The target is an ankyrin repeat domain-containing protein from Hyphomicrobiales.

Target sequence: MSDETEARRTPLPPAFIEAVRTGNVGAVKRMIADGYRDFDHPEPETGLSAVHYAAARNAVAILKLMIAAGPCDFTRKDRQGRTPATLAVEVADNPVLGRYLYDQQYRQNPHAQPAGDAASITRKDRRAR

Starting minibinder: SLEILKKKVVERILKELPTEKERRKNRKKLKRIFDEFIKEEEKEGKLEKLTLDEAVYGVFRLWMESDDDDQ

Predicted starting complex, target first:
């Protein structure tokens, strides 16, 4: 109850997602400064979160802001089964960002990878696990 | 040489940015992050085995996790 007075109109998820979807870095900064942290909130119809939209738009500045404020769930799939890493590669055409987001996804949930050697598959060619 | 690698790494990362504005904004910062990355690789004894692809990724990762306030 009293925590809402310090937030004083904490931005709502649709407004934050809209700022991310439109690439509005200034609005994203302001909403984070106002206490917004629900970066993984999915839109009901698509399953896309602010993190998905930032990846799809190649919005690296916005991603950096959300990661710094954190946390961000890089394992979350939209309704089409796409993660932020998938969107960075397939929609944003940024394979370096895609690799980064995939590594974050793996660090957050290595068990969600195919069973067995998922960790050794993502490591360089060391032979030893 | 390291100066050739630095130019290649920085330009490769800048090409991934969507606009020229983003590229101009970040060029100096990426050069500094490259220098820090190389210092760490040298301390770890990894410099001789460093490939372009690993340098690009290493610098990109550090940049993603860096402060936005860098002027």
């Amino acid at each position: 109850m009293s925590d809402e007075t310090e937030a004083r109109r904490t931005p709502l998820p649709p407004a934050f997602i809209e700022a991310v979807r439109t690439g509005n870095v200034g609005a994203v900064k302001r909403m984070i400064a106002d206490g917004y942290r629900d970066f993984d909130h999915p839109e009901p119809e698509t399953g896309l979160s602010a993190v998905h939209y930032a990846a799809a738009r190649n919005a690296v500045a916005i991603l950096k802001l959300m990661i710094a404020a954190g946390p961000c769930d890089f394992t979350r799939k939209d309704r089409q089964g796409r993660t932020p890493a998938t969107l960075a590669v397939e929609v944003a055409d940024n394979p370096v960002l895609g690799r980064y987001l995939y590594d974050q996804q793996y660090r957050q949930n290595p068990h969600a990878q195919p069973a067995g050697d998922a960790a050794s598959i993502t490591r360089k060619d060391r032979r030893a696990r | 040489s390291l100066e050739i690698l630095k130019k290649k790494v920085v330009e490769r990362i800048l090409k991934e940015l969507p606009t020229e504005k983003e590229r101009r904004k970040n060029r100096k910062k990426l050069k500094r992050i490259f220098d820090e990355f190389i210092k760490e690789e040298e301390k770890e004894g990894k410099l001789e085995k460093l490939t372009l692809d690993e340098a690009v990724y290493g610098v990109f990762r550090l940049w993603m996790e860096s402060d936005d306030d860098d002027q």

Every structure and binding outcome here is a computed prediction, and none comes from an experiment.

Q: What happens when the binder changes P to D at position 18 and K to R at position 43?

A: The pair is predicted to strengthen binding. Loop residue 18 only grazes the target's N58 before and after, and residue 43, in helix 2, has no lasting target contact in either form. The contacts don't explain the gain. Both swaps are kept, making this mutant the running best.

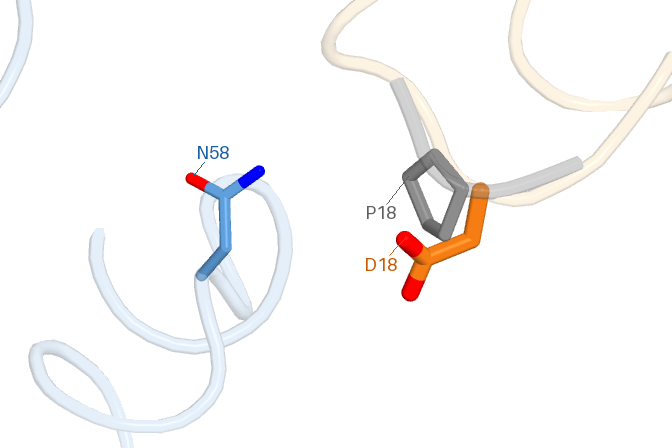
P to D at position 18 near target N58, with the old binder overlaid on the new pose, the old side chain gray, the new one orange and target residues blue. In every panel, a dashed line is a polar contact in that particular model; the text follows the consensus of the predictions, so the two can differ.

Q: What about E to Y at position 16, with Y to A at position 57?

A: Predicted binding strengthens, and both swaps carry forward. In binder helix 1, E16 hydrogen-bonds to target N58 and N94. Y16 makes a backbone hydrogen bond to N58 and lies against N94, P95 and V96, a partly nonpolar patch that plausibly suits a broad ring. In helix 3, A57 still touches target R99 but gives up the tyrosine's packing on Y100 and hydrogen bond to D103. This mutant can't separate the two effects.

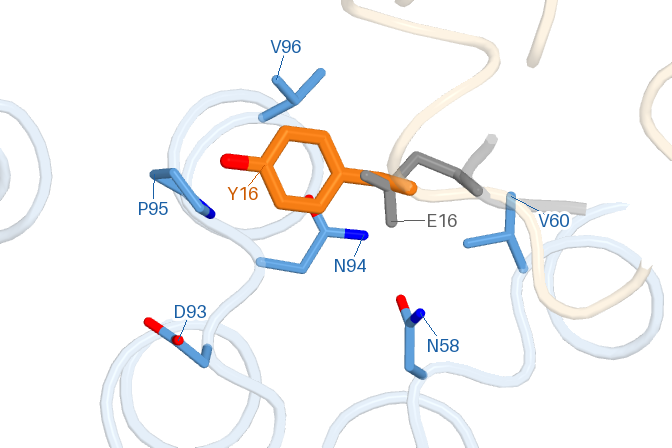
E to Y at position 16, with target N58, N94, P95 and V96.

Q: How do Y to L at position 16 and E to S at position 65 fare?

A: They are predicted to weaken binding, so neither stays. Binder L16 reaches only target V96, losing the ring's contacts with N58, N94 and P95. S65, in helix 3, loses the glutamate's salt bridge to target R107. Either loss could contribute.

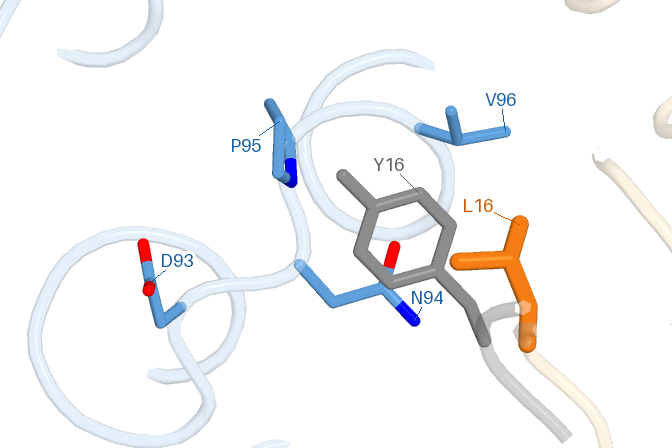
Y to L at position 16, with target D93, N94, P95 and V96.

Q: What does D to E at position 69 do?

A: Predicted binding is essentially unchanged. This residue in the binder's tail keeps its charge and has no steady hold on the target at either length. The running best keeps D69.

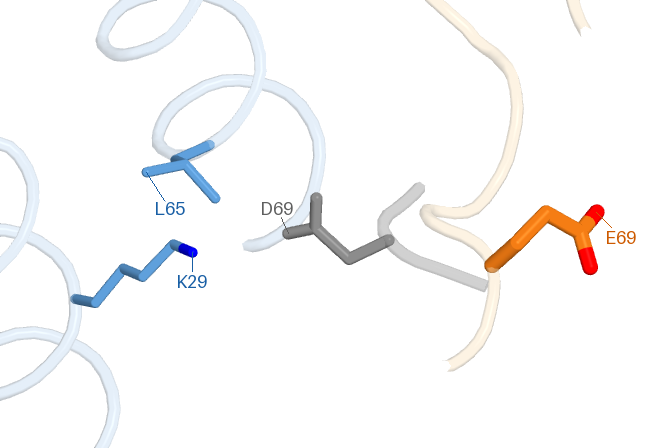
D to E at position 69, with target K29 and L65.

Q: And W to F at position 63?

A: This swap is predicted to strengthen binding, and it joins the running best. In binder helix 3, W63 packs against target V60 and K64 and makes a backbone hydrogen bond to K64, while F63 keeps only the K64 packing. Elsewhere, binder Y16 gains a backbone hydrogen bond to N94, and D18 trades its bond to N58 for packing on A59 and a bond to V60's backbone. The smaller ring may let the binder settle more comfortably.

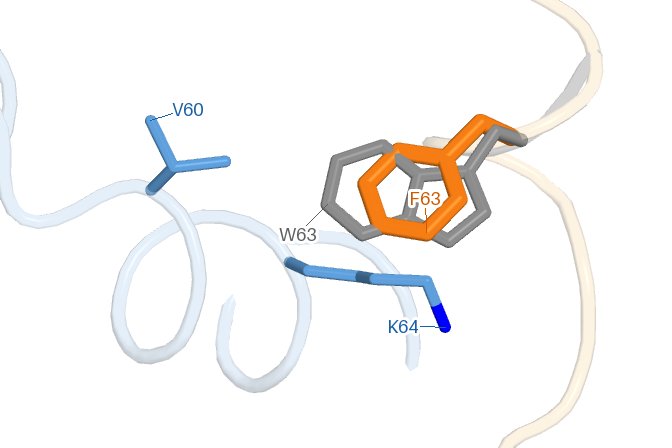
W to F at position 63, with target V60 and K64.

Q: What comes of E to Y at position 54 plus R to L at position 61?

A: Binding is predicted to weaken, and the pair is dropped. In binder helix 3, E54 forms a salt bridge with target R99, whereas Y54 finds no steady partner. L61 packs on target Y100 as the arginine does, and removes a positive charge near R107. That relief sounds useful, but any benefit seems outweighed by the lost bridge or the loss of arginine's long side chain.

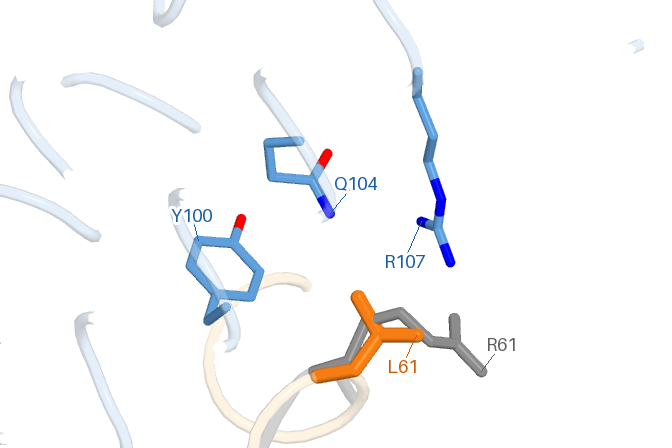
R to L at position 61, with target Y100, Q104 and R107.

Q: How about L to K at position 17 and E to W at position 54?

A: Together they are predicted to weaken binding sharply, and neither is kept. Binder W54 merely brushes target R99, so the salt bridge is gone again. Loop residue 17 makes only faint contact either way, but lysine brings a charge near the target's nonpolar V60. Its neighbours suffer too: Y16 loses its bond to N94, and D18 its packing on A59 and bond to V60. Both swaps may share the blame.

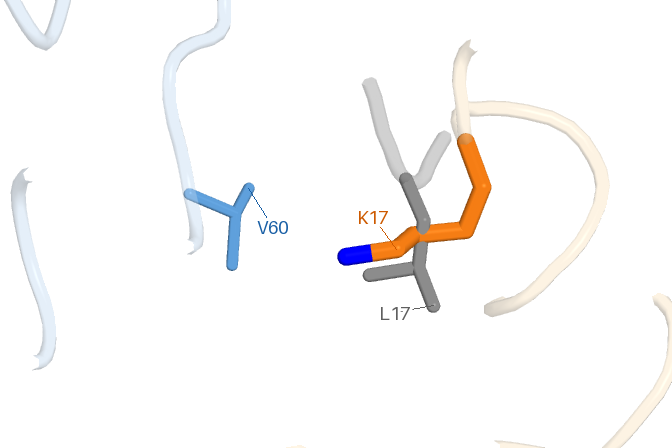
L to K at position 17, with target V60.

Q: What if D to N at position 18 accompanies R to K at position 61?

A: The prediction hardly moves, so the running best stands. Binder D18 packs on target A59 and V60 and hydrogen-bonds to the backbone of V60 and A61. N18 bonds to target R57 and N58 instead. Binder K61 preserves both the packing on Y100 and the positive charge near R107, as expected of a conservative swap.

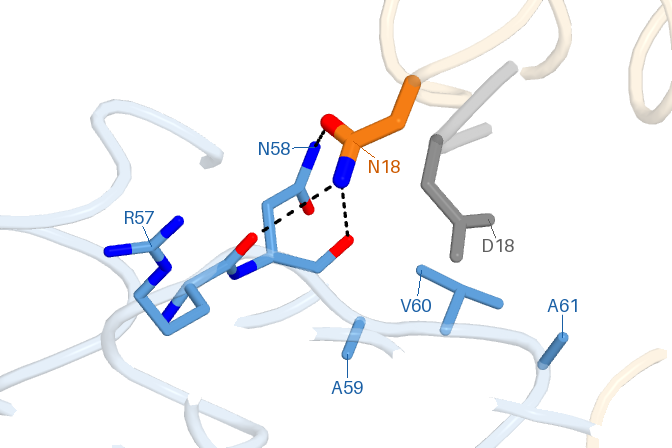
D to N at position 18, with target residues R57 through A61.

Q: What does D to N at position 18 do by itself?

A: Predicted binding stays about level. Binder N18 again moves to the backbone of target R57 and N58 and packs against N58. One set of hydrogen bonds apparently substitutes for another, so a negative charge seems unnecessary here. D18 stays.

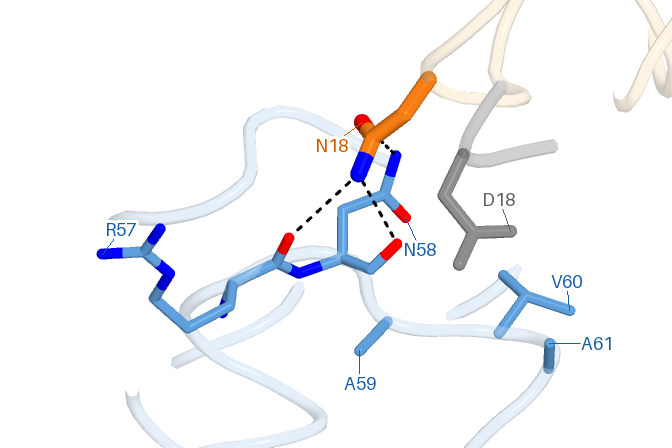
The single D to N swap at position 18, with target residues R57 through A61.

Q: What follows from Y to F at position 16 with F to L at position 60?

A: A large weakening of binding is predicted, and both swaps are discarded. The binder shifts on the target. Its F16 touches V60 and N94 but loses P95, V96 and both backbone hydrogen bonds. In helix 3, F60 spans target V60, V96, L97 and Y100, while L60 reaches only V96 and L97. Trimming two anchors at once may unseat the binder, though their shares are unknown.

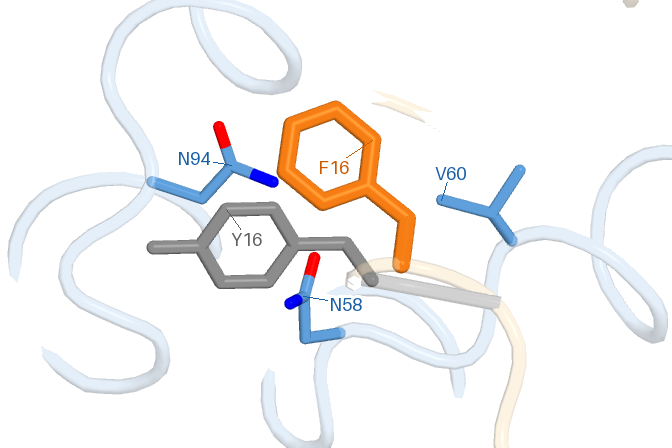
Y to F at position 16, with target N58, V60 and N94 and the old binder overlaid on the new pose.

Q: How do E to R at position 65 and D to P at position 67 play out?

A: They leave predicted binding much as it is and are not adopted. In the running best, binder E65 only skims target R107, and R65 skims Y100 instead. Loop residue 67 is in slight contact with target K64 either way. These fringe positions seem to tolerate very different chemistry.

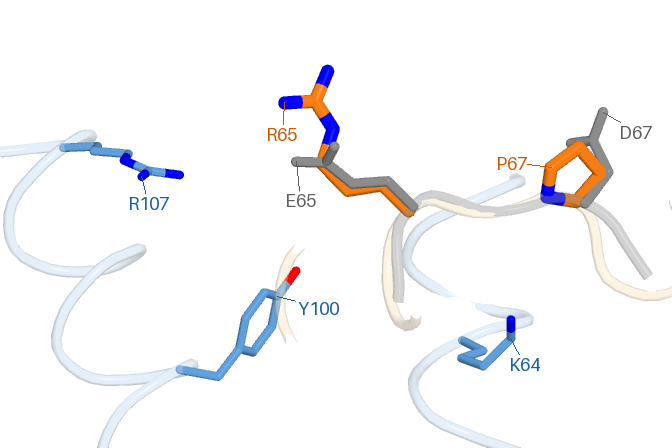
E to R at position 65 and D to P at position 67, with target K64, Y100 and R107.

Q: What about D to G at position 18 and M to K at position 64?

A: Predicted binding weakens drastically, so the running best holds. The mutant can't be placed reliably on the target, leaving only the old contacts to reason from. Glycine removes the side chain of binder D18, which sits against target A59 and V60. Lysine replaces the helix 3 methionine that nestles among target V60, L63, K64 and Y100.

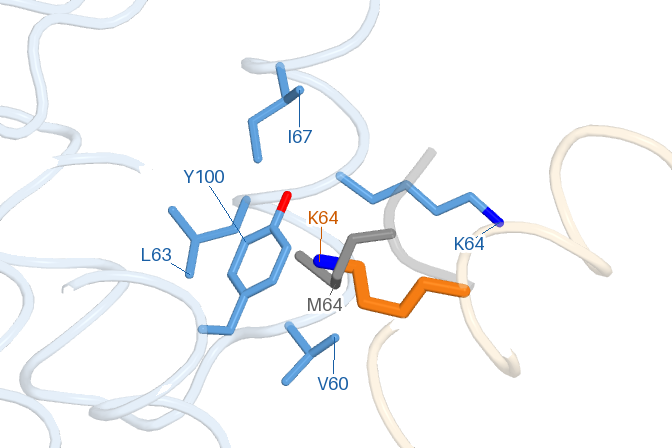
M to K at position 64, with target V60, L63, K64, I67 and Y100.

Q: What is the effect of Y to L at position 16 alone?

A: It is predicted to weaken binding and is set aside. Binder L16 retains the backbone hydrogen bond to target N58 and the packing on V96, but loses N94 and P95. With the swap isolated, the likely lesson is that being hydrophobic isn't enough: tyrosine's long, flat side chain covers more of this patch.

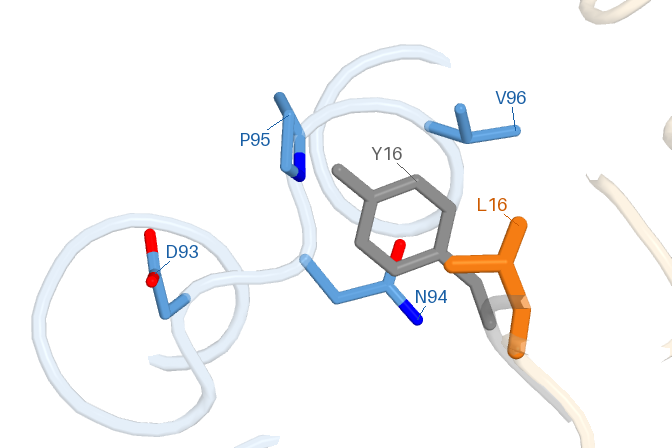
The single Y to L swap at position 16, with target D93, N94, P95 and V96.

Q: How does the binder take R to M at position 12 and E to Y at position 65?

A: Weaker binding is predicted, and neither swap carries forward. Binder residue 12, in helix 1, grazes target V96 before and after, and Y65 loses a faint contact with R107. Binder D18 also slips off A59 and V60. These modest changes offer no clear explanation.

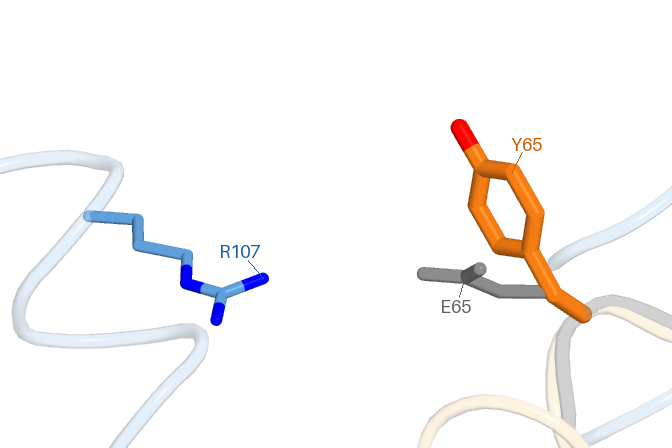
E to Y at position 65, with target R107.

Q: What does F to Y at position 60 bring?

A: It makes little difference to predicted binding, so F60 remains. Binder Y60 still packs on target V96, L97 and Y100, though no longer on V60. The ring seems to do the main work. Binder D18 moves from A59 and V60 to N58, suggesting that its exact partners matter little.

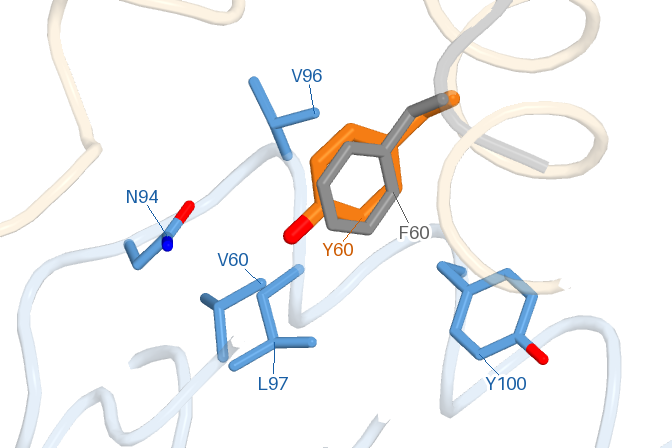
F to Y at position 60, with target V60, N94, V96, L97 and Y100.

Q: And V to E at position 56 with M to A at position 64?

A: This mutant is predicted to weaken binding and is passed over. In binder helix 3, E56 still touches target V96, but puts a charge against a nonpolar side chain. A64 reaches only Y100, giving up methionine's contacts with target V60, L63 and K64. Both swaps plausibly erode hydrophobic packing, and new contacts between binder E65 and Y100 don't make up the difference.

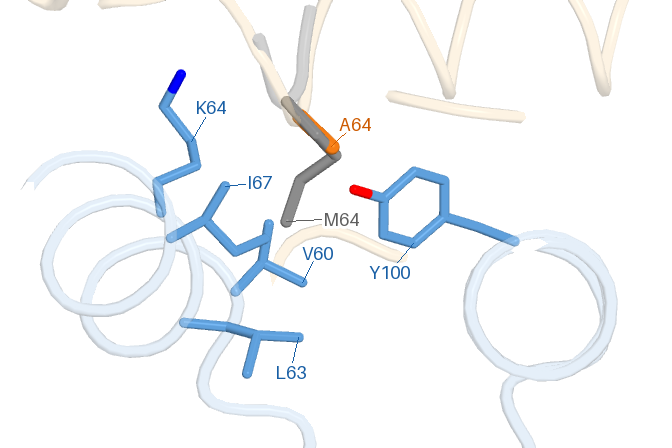
M to A at position 64, with target V60, L63, K64, I67 and Y100.

Q: What happens with only M to K at position 64?

A: Binding is predicted to weaken severely, and M64 stays. Once more the binder has no trustworthy position on the target, so this swap is enough for that result without glycine at 18. Lysine probably forces a positive charge into methionine's largely nonpolar niche, right beside the target's own K64.

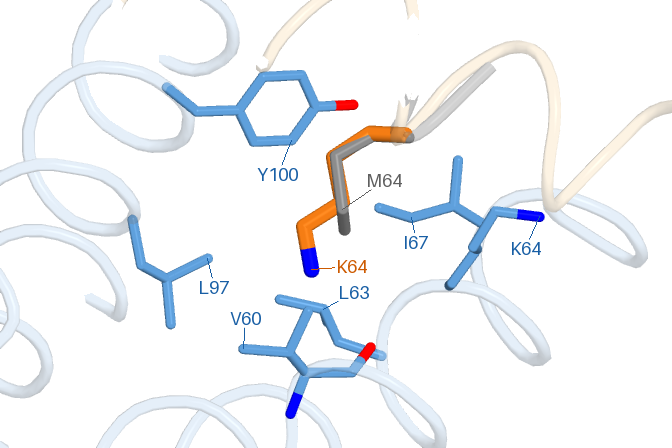
M to K at position 64, overlaid on the earlier design's pose, with target V60, L63, K64 and Y100.

Q: What about D to E at position 53?

A: No real change in binding is predicted, and the swap isn't kept. In binder helix 3, D53 forms a salt bridge with target R123 that E53 doesn't maintain, while binder E65 gains one with R107. Either the R123 bridge is dispensable or the new one offsets it.

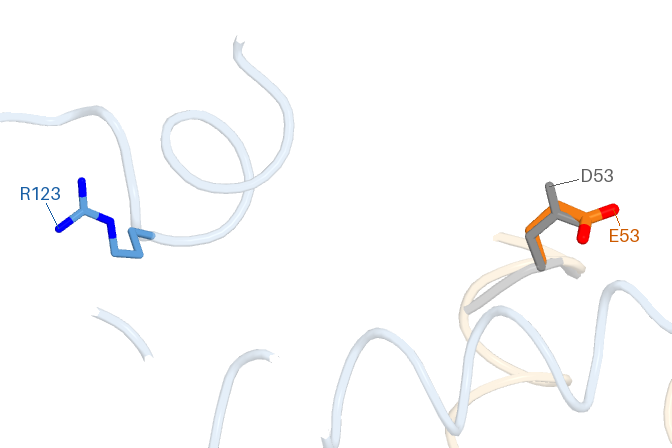
D to E at position 53, with target R123.

Q: How do L to V at position 17 and R to L at position 61 turn out?

A: The combination is predicted to weaken binding and is dropped. Binder V17 packs on target V60, while D18 loses its hold on A59 and V60. Binder L61 keeps Y100 and sheds the charge near R107. Both mutants carrying L61 lose ground, which casts suspicion on it, but it is never tested alone.

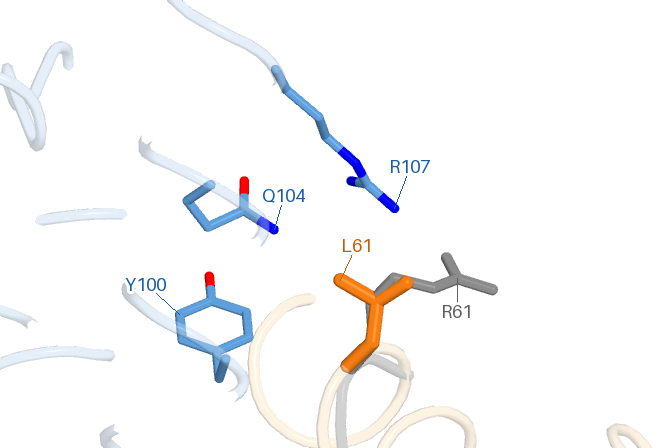
R to L at position 61, with target Y100, Q104 and R107.

The best design overall carries D18, R43, Y16, A57 and F63. It is predicted to bind far more strongly than the start, with a confidently modelled interface.

Final sequence: SLEILKKKVVERILKYLDTEKERRKNRKKLKRIFDEFIKEEEREGKLEKLTLDEAVAGVFRLFMESDDDDQ

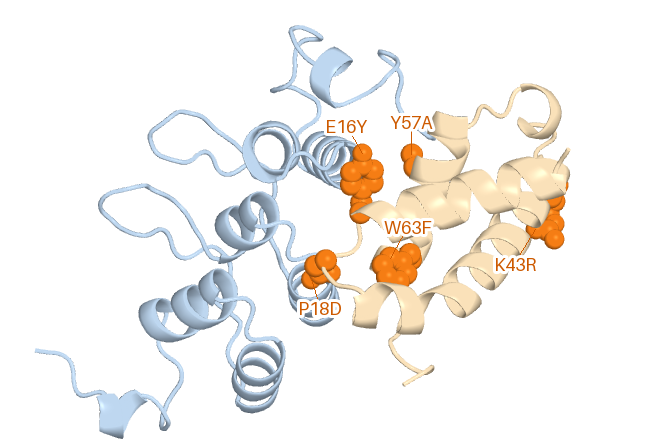
The final complex, with the target pale blue, the binder pale orange and side chains that differ from the start as orange spheres.

The predictions favor a binder that covers the target's hydrophobic face with helix 3. Binder M64 fills the niche among target V60, L63, K64 and Y100, and an aromatic ring at 60, F or Y, covers V96, L97 and Y100. Phenylalanine is preferred to tryptophan at 63. From helix 1, tyrosine at 16 does better than leucine across target N94, P95 and V96, while D or N at 18 supplies hydrogen bonds nearby.

On evidence from paired swaps, the predictions also favor keeping binder E54 opposite target R99, nonpolar V56 against V96, leucine at 17, and R or K at 61 against Y100. Binder positions 53, 67 and 69 accept the swaps tried. The clearest thing to avoid is lysine at binder position 64. Shrinking the side chains at 16, 60 or 64, or replacing the acid at 54 with a ring, also looks unfavorable.